# Shaping a nanobody against a Ramlibacter copper-binding protein

The target was a copper-binding protein from the bacterium Ramlibacter. The site lay across several β-strands and adjoining loops, where a methionine-rich hydrophobic patch bordered polar side chains.

Target sequence: MAAAFQVQVDAHALTLPVESQGAIQVAQATPPFVNAEVTEVDESAGLVTLQHEDIPNLNMPAMVMPFEVADKKMLQGLKAGDRIRAQFDTVDGKMLLIRLERAR

Starting nanobody (VHH): QVQLQESGGGLVQAGGSLRLSCAASGSSLTSREAGWYRQAPGKQRELVAHSKRVGTTIYADSVKGRFTISRDNAKNTVYLQMNSLKPEDTAVYYCNAIARTEDNPFDAYWGQGTQVTVSS

Computed backbone of the complex, before any changes:
């Protein structure tokens, strides 16, 4: 009688315990900060153009793009060449820069 | 609505040159910001060249002096002249154009990409 089976498949040992056991996928309450360099500022129009890294919550790749800011006062003192960290969100279907901080 | 189509990619030996074209339809590229990006397998898309306003351009350090972005407004086309190509320039190249008016939401319009392969 040939032993047709010697290798027991260790599927039970390789099975993930519980897919829900990990961290619960939490909706992002605060958008991530994204590094960027300012290329142009139009303070009176409330616009800033950034060379930015990937923006995950907007599914936007790294690129150079203008953004409307949530409050024009955020742009006071900002100039081309400044390095910043920025948060972005979609508010009523409009993509906005909602917070920025100078990078040291 | 701007639609963008890249062309001019292909296989080229190291040291060679290619000129990529990005033809726009549906709206004019005149005065729009436009750019070229590239993505190699397993890497994030990266800036190659960006034309801000007339006379202002940004180049990635790795391509500076070798690549030139330019425009032909009569043909509604943006170009990327690529000289002294190296194997590390191998990637899919994308063009984009930016809407920059307060009358419409800002959008980036992307082409579908053209493959550039630089052989040793």

Residues are numbered sequentially along each chain, without an antibody numbering scheme. All structures and effects on binding were judged from computer predictions of the complex, and none was measured.

In the starting model, the nanobody's framework residues Tyr37, Leu47, His50 and Trp110 covered target Met63 and Val64. From CDR3, the third complementarity-determining loop, Ile98 and Phe106 met target Pro66.

## CDR2 and the surrounding loops

The first mutant carried leucine in place of Lys52 and serine in place of Val54, both in CDR2, and its predicted binding was stronger. The lysine had hydrogen-bonded to the backbone of target Thr39, whereas leucine lay against target Glu40. Serine added a hydrogen bond to Glu40 where valine had made no steady contact, and binder Pro105 reached target Lys94. Neither replacement could be credited alone, and both entered the current lead.

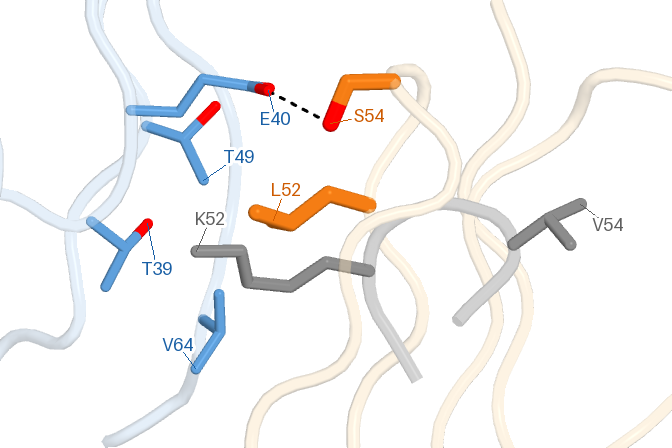
Leucine in place of Lys52 and serine in place of Val54, with old side chains gray, new ones orange, and target Thr39, Glu40, Thr49 and Val64 blue. The close-ups each come from a single predicted structure, whose polar contacts are dashed; the text goes by what most predictions agree on, which may be fewer bonds.

Glycine in place of Asn104, in CDR3, strengthened predicted binding. The asparagine's contact with target Met95 disappeared, as did that of binder Pro105 with target Lys94, so the contacts did not explain the gain. Glycine may have allowed a more comfortable loop conformation. This mutant became the current lead.

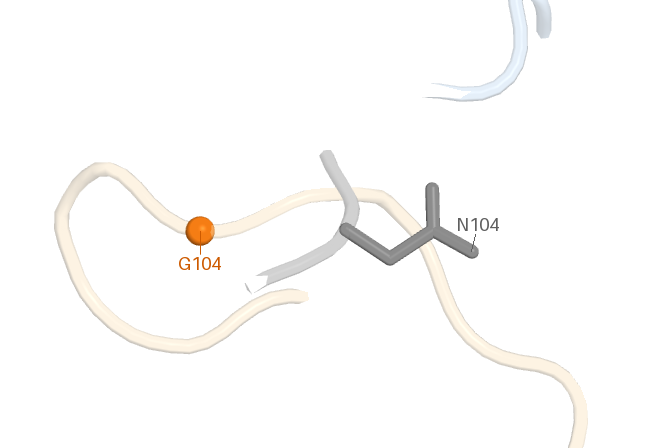
Glycine in place of Asn104, with the earlier binder superimposed on the new pose.

With phenylalanine in place of Leu52, predicted binding was weaker. The ring touched target Thr39 and Val64 as well as Glu40, but binder Ser54 lost its hydrogen bond to Glu40 and binder Ile58 left Thr39. The larger side chain apparently gained contacts at its neighbours' expense.

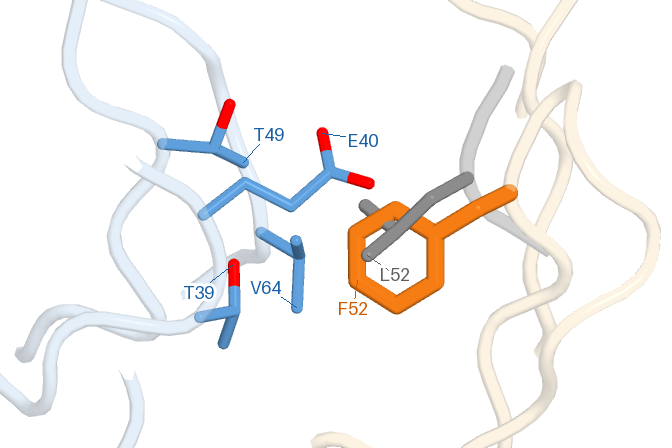
Phenylalanine in place of Leu52, beside target Thr39, Glu40, Thr49 and Val64.

Aspartate in place of Glu33, in CDR1, weakened predicted binding. The glutamate had sat near the like-charged target Glu40, while the shorter aspartate only grazed target Thr49 and Pro66. Separating two negative charges would ordinarily help, so the longer side chain may have offered a compensating fit.

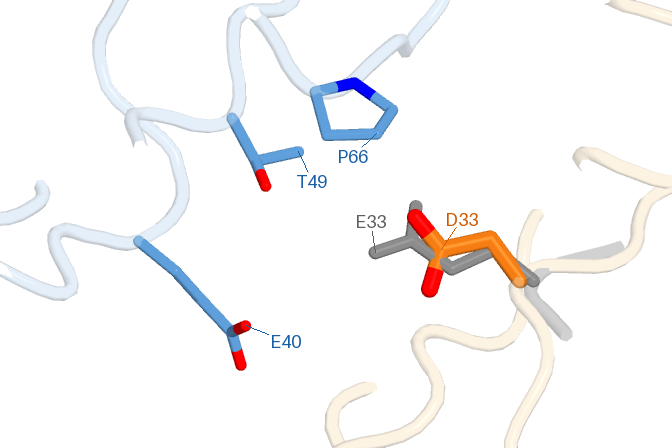
Aspartate in place of Glu33, near target Glu40, Thr49 and Pro66.

A CDR3 mutant combined methionine in place of Ile98 with alanine in place of Pro105, and predicted binding was much weaker. Methionine kept the contact with target Pro66 and added Met65, while alanine lost the proline's light touch on target Gly93. Both new residues were more flexible, which may have loosened the loop.

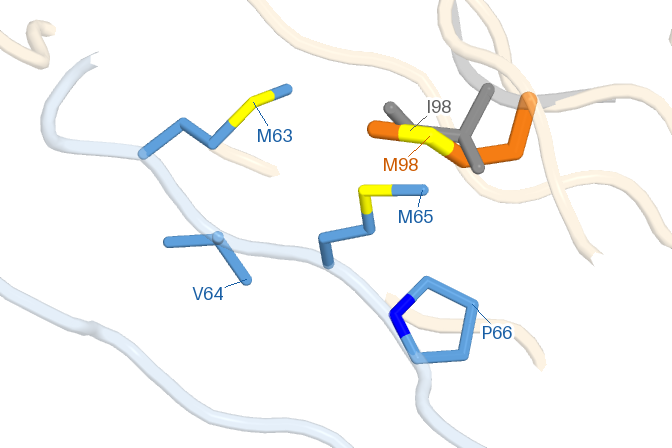
Methionine in place of Ile98, with target Met63, Val64, Met65 and Pro66.

## The polar edge at target Thr39 and Glu40

Tyrosine in place of Leu52 made predicted binding much weaker. Leucine had rested on target Glu40, but the mutant could not be placed reliably enough to assign contacts. Together with the phenylalanine result, this suggested too little room for an aromatic ring.

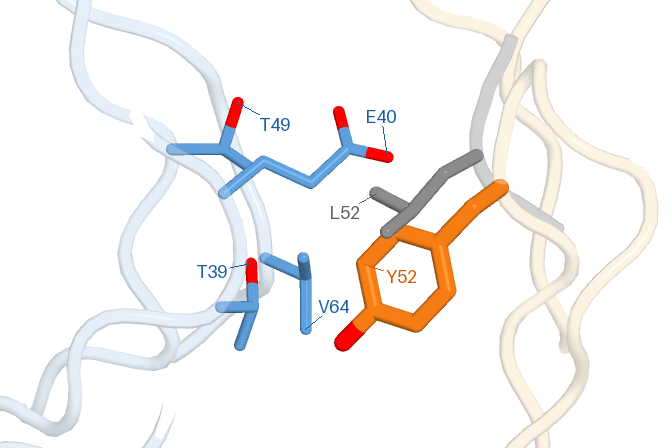
Tyrosine in place of Leu52, with target Thr39, Glu40, Thr49 and Val64.

For tyrosine in place of Ile58, also in CDR2, the prediction was much weaker binding. Tyrosine preserved the contact with target Thr39 and even hydrogen-bonded to its backbone. The contacts left the loss unexplained, although the ring's bulk was a possible cause.

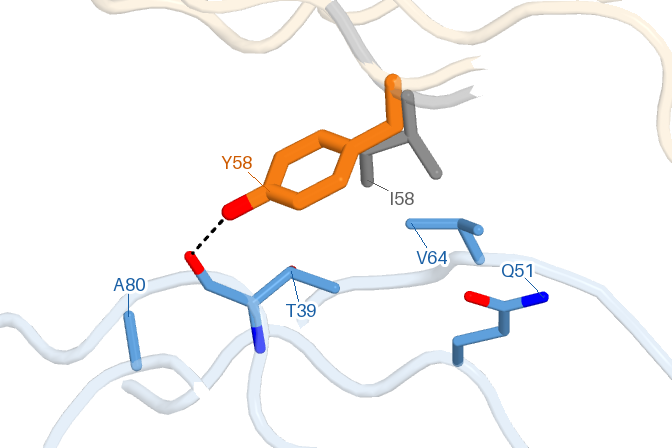
Tyrosine in place of Ile58, near target Thr39, Gln51, Val64 and Ala80.

Isoleucine in place of Ser54 weakened predicted binding sharply. Lacking a hydroxyl, it could not keep the hydrogen bond to target Glu40 and merely brushed that residue, which binder Leu52 also ceased to contact. A branched hydrocarbon was probably a poor partner for the carboxylate.

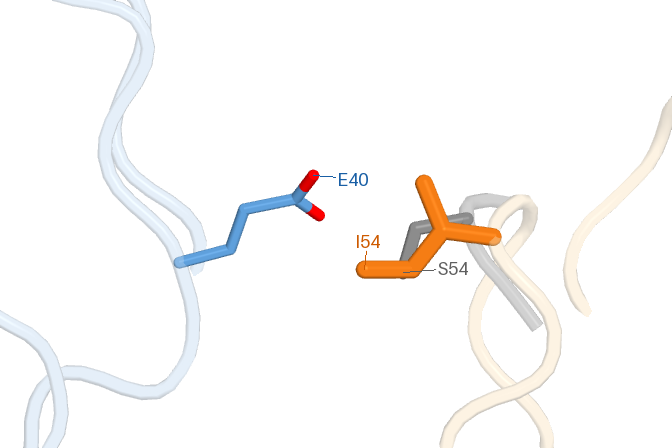
Isoleucine in place of Ser54, beside target Glu40.

## The methionine patch and its flanks

Lysine in place of Ala108, in CDR3, left predicted binding about the same. Alanine had scarcely reached target Met63 and Met65, whereas the long lysine chain lay against both. Binder Ile98 gained Met65, but binder Trp110 lost Met63, and these changes may have cancelled. The current lead kept alanine.

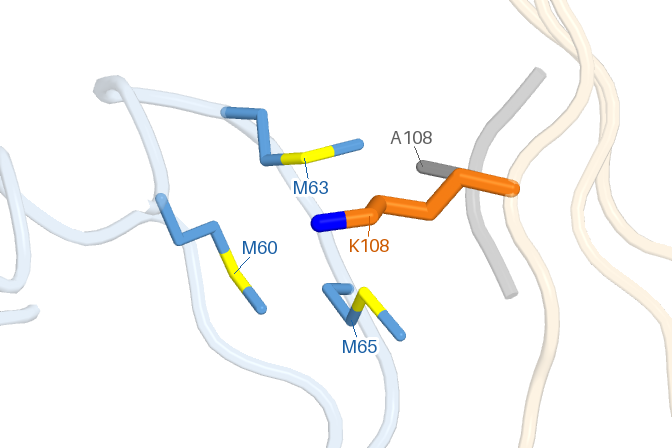
Lysine in place of Ala108, with target Met60, Met63 and Met65.

When tyrosine in place of Leu52 was paired with asparagine in place of Phe106, predicted binding was much weaker. No reliable arrangement of the complex emerged. Phe106 had covered target Leu47 and Pro66, a nonpolar surface ill suited to asparagine, but the tyrosine alone had already caused a large loss, so the asparagine's share was unknown.

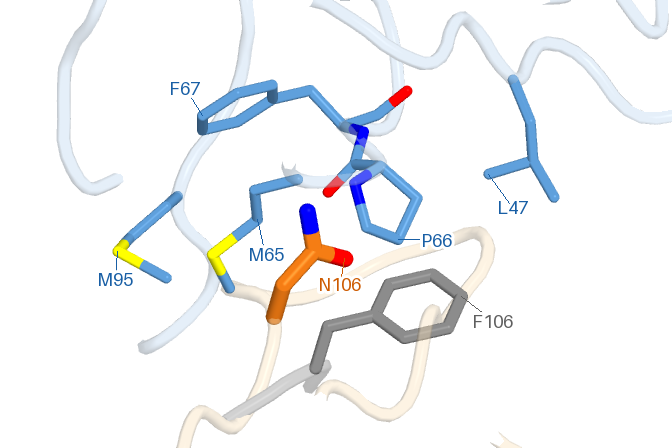
Asparagine in place of Phe106, overlaid on the earlier design's pose, with target Leu47, Met65, Pro66, Phe67 and Met95.

Serine in place of Ile58 gave far weaker predicted binding. The small polar side chain made no lasting contact where isoleucine had leaned on target Thr39. Since tyrosine had also fared badly, this CDR2 position seemed to prefer a medium-sized aliphatic residue.

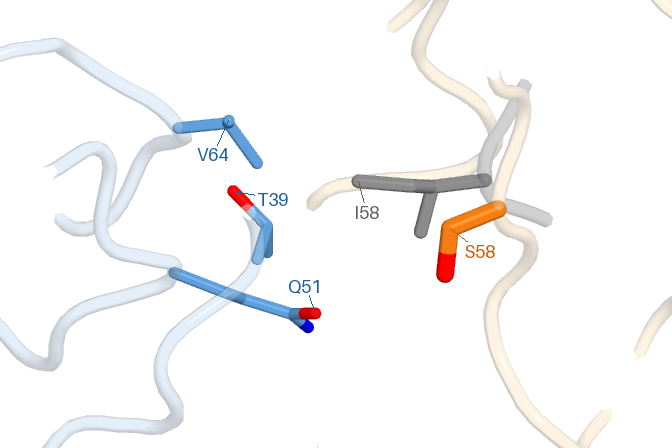
Serine in place of Ile58, near target Thr39, Gln51 and Val64.

The next mutant had tyrosine in place of both Arg32, in CDR1, and Ala108, and predicted binding was stronger. Residue 32 made no steady contact before or after. Tyr108 spread over target Met60, Pro61, Met63 and Met65, far beyond alanine's reach. Binder Ile98 gained target Met65 and binder Pro105 regained target Lys94, although binder Trp110 left Met63. Aromatic rings pack well against methionine, making Tyr108 a plausible contributor, but its effect was not isolated. Both tyrosines joined the current lead.

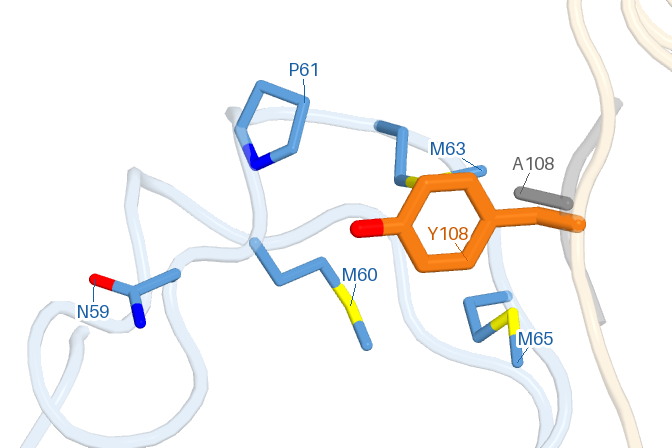
Tyrosine in place of Ala108, with target Asn59, Met60, Pro61, Met63 and Met65.

## CDR3 and the surface around target Pro66

With tryptophan in place of Phe106, predicted binding was essentially unchanged. Either ring covered target Leu47 and Pro66, and binder Trp110 recovered its contact with target Met63. The site evidently tolerated a larger aromatic group without rewarding it, and phenylalanine was retained.

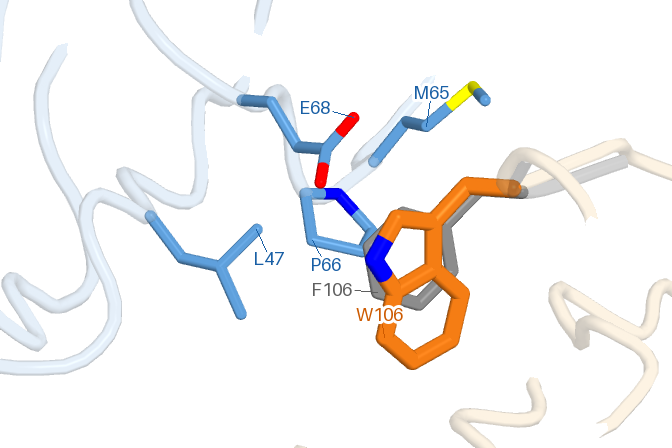
Tryptophan in place of Phe106, beside target Leu47, Met65, Pro66 and Glu68.

Tyrosine in place of Arg100, in CDR3, greatly weakened predicted binding. Arginine had formed a salt bridge with target Glu68. The neutral tyrosine lay instead against target Gly93 and Lys94, and the nanobody adopted a different pose. Either the missing charge or the rearrangement could have been responsible.

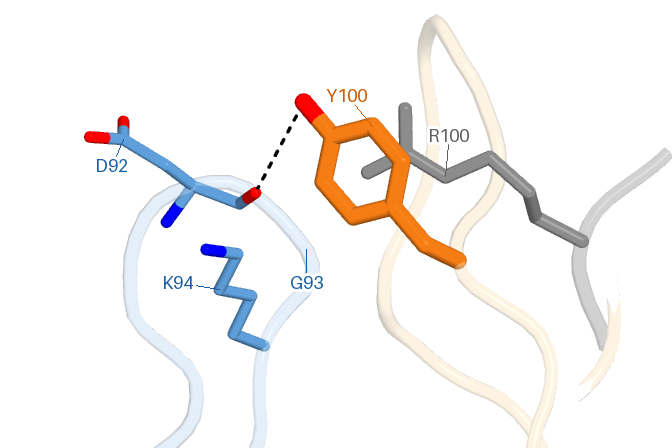
Tyrosine in place of Arg100, near target Asp92, Gly93 and Lys94, with the earlier binder superimposed on the new pose.

Glycine in place of Ser54, together with histidine in place of Tyr108, produced much weaker predicted binding. Glycine gave up the hydrogen bond to target Glu40, and the smaller, more polar histidine only skimmed target Met65 where tyrosine had spanned the patch. With two regions disturbed at once, the cost could not be apportioned.

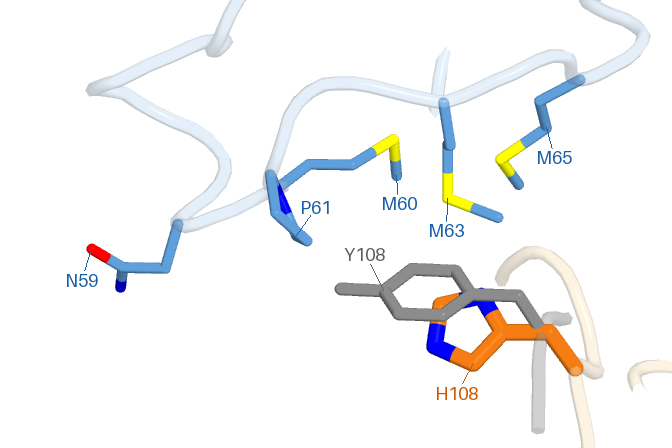
Histidine in place of Tyr108, with target Asn59, Met60, Pro61, Met63 and Met65.

Isoleucine in place of Pro105 led to stronger predicted binding. Like proline, it rested on target Lys94. Elsewhere, binder Tyr32 settled onto target Pro66, while the salt bridge between binder Arg100 and target Glu68 disappeared and so seemed dispensable. Releasing proline's backbone constraint may have let the loops adjust. This mutant became the current lead.

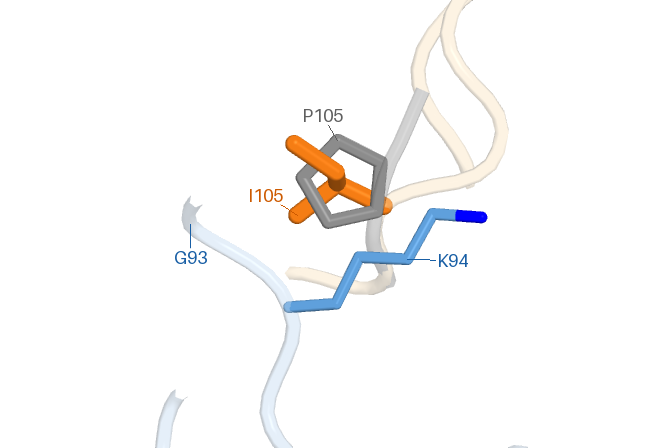
Isoleucine in place of Pro105, beside target Gly93 and Lys94.

The mutant with tryptophan in place of Ile98 was predicted to bind much more weakly. Isoleucine had touched target Met63, Met65 and Pro66. Tryptophan kept only the latter two, and binder Tyr32 lost Pro66. The bulky indole probably fitted this central position poorly.

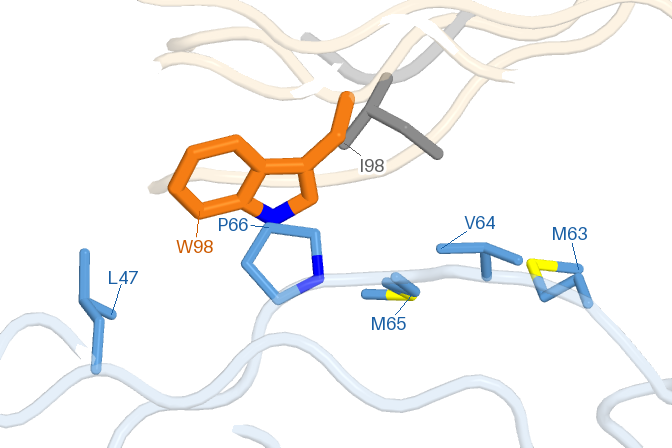
Tryptophan in place of Ile98, with target Leu47, Met63, Val64, Met65 and Pro66.

In CDR1, valine in place of Tyr32 and threonine in place of Glu33 together weakened predicted binding. Both former residues had contacted target Pro66, and neither shorter replacement held a steady contact. Binder Leu52 also lost target Thr49, and binder Ile105 lost target Lys94. The lost packing apparently outweighed any relief of repulsion from target Glu40.

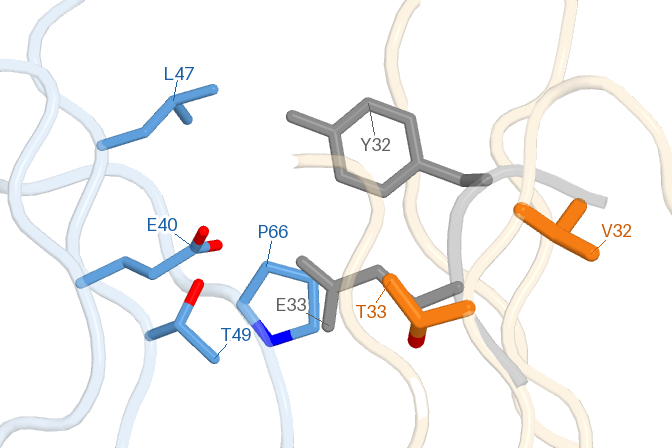
Valine in place of Tyr32 and threonine in place of Glu33, near target Glu40, Leu47, Thr49 and Pro66.

## The interface as a whole

The best design carried Tyr32, Leu52, Ser54, Gly104, Ile105 and Tyr108. Its interface was modelled with confidence, and its predicted binding was much stronger than that of the starting nanobody.

Final sequence: QVQLQESGGGLVQAGGSLRLSCAASGSSLTSYEAGWYRQAPGKQRELVAHSLRSGTTIYADSVKGRFTISRDNAKNTVYLQMNSLKPEDTAVYYCNAIARTEDGIFDYYWGQGTQVTVSS

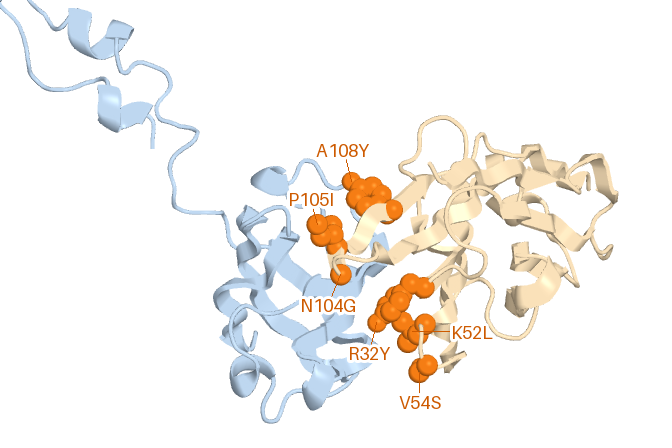
The final complex, with the target pale blue, the binder pale orange, and side chains that differ from the start shown as orange spheres.

The predictions favored a binder that covered the target's hydrophobic stretch from Met60 to Pro66. In CDR3, this meant a compact aliphatic residue at 98, phenylalanine or tryptophan at 106, and probably tyrosine at 108, supported by Gly104 and Ile105. Binder Tyr32 and Glu33 reached target Pro66, while framework Tyr37, Leu47, His50 and Trp110, which were never varied, completed the cover. At the polar edge, the favored binder residues were leucine at 52, a small hydrogen-bond donor at 54 for target Glu40, and isoleucine at 58 for target Thr39.

The predictions argued against aromatic rings at binder positions 52, 58 and 98, isoleucine at 54, tyrosine at 100, and shorter side chains at 33 or 58. Added contacts alone were a poor guide, particularly when a larger side chain gained them while its neighbours lost theirs.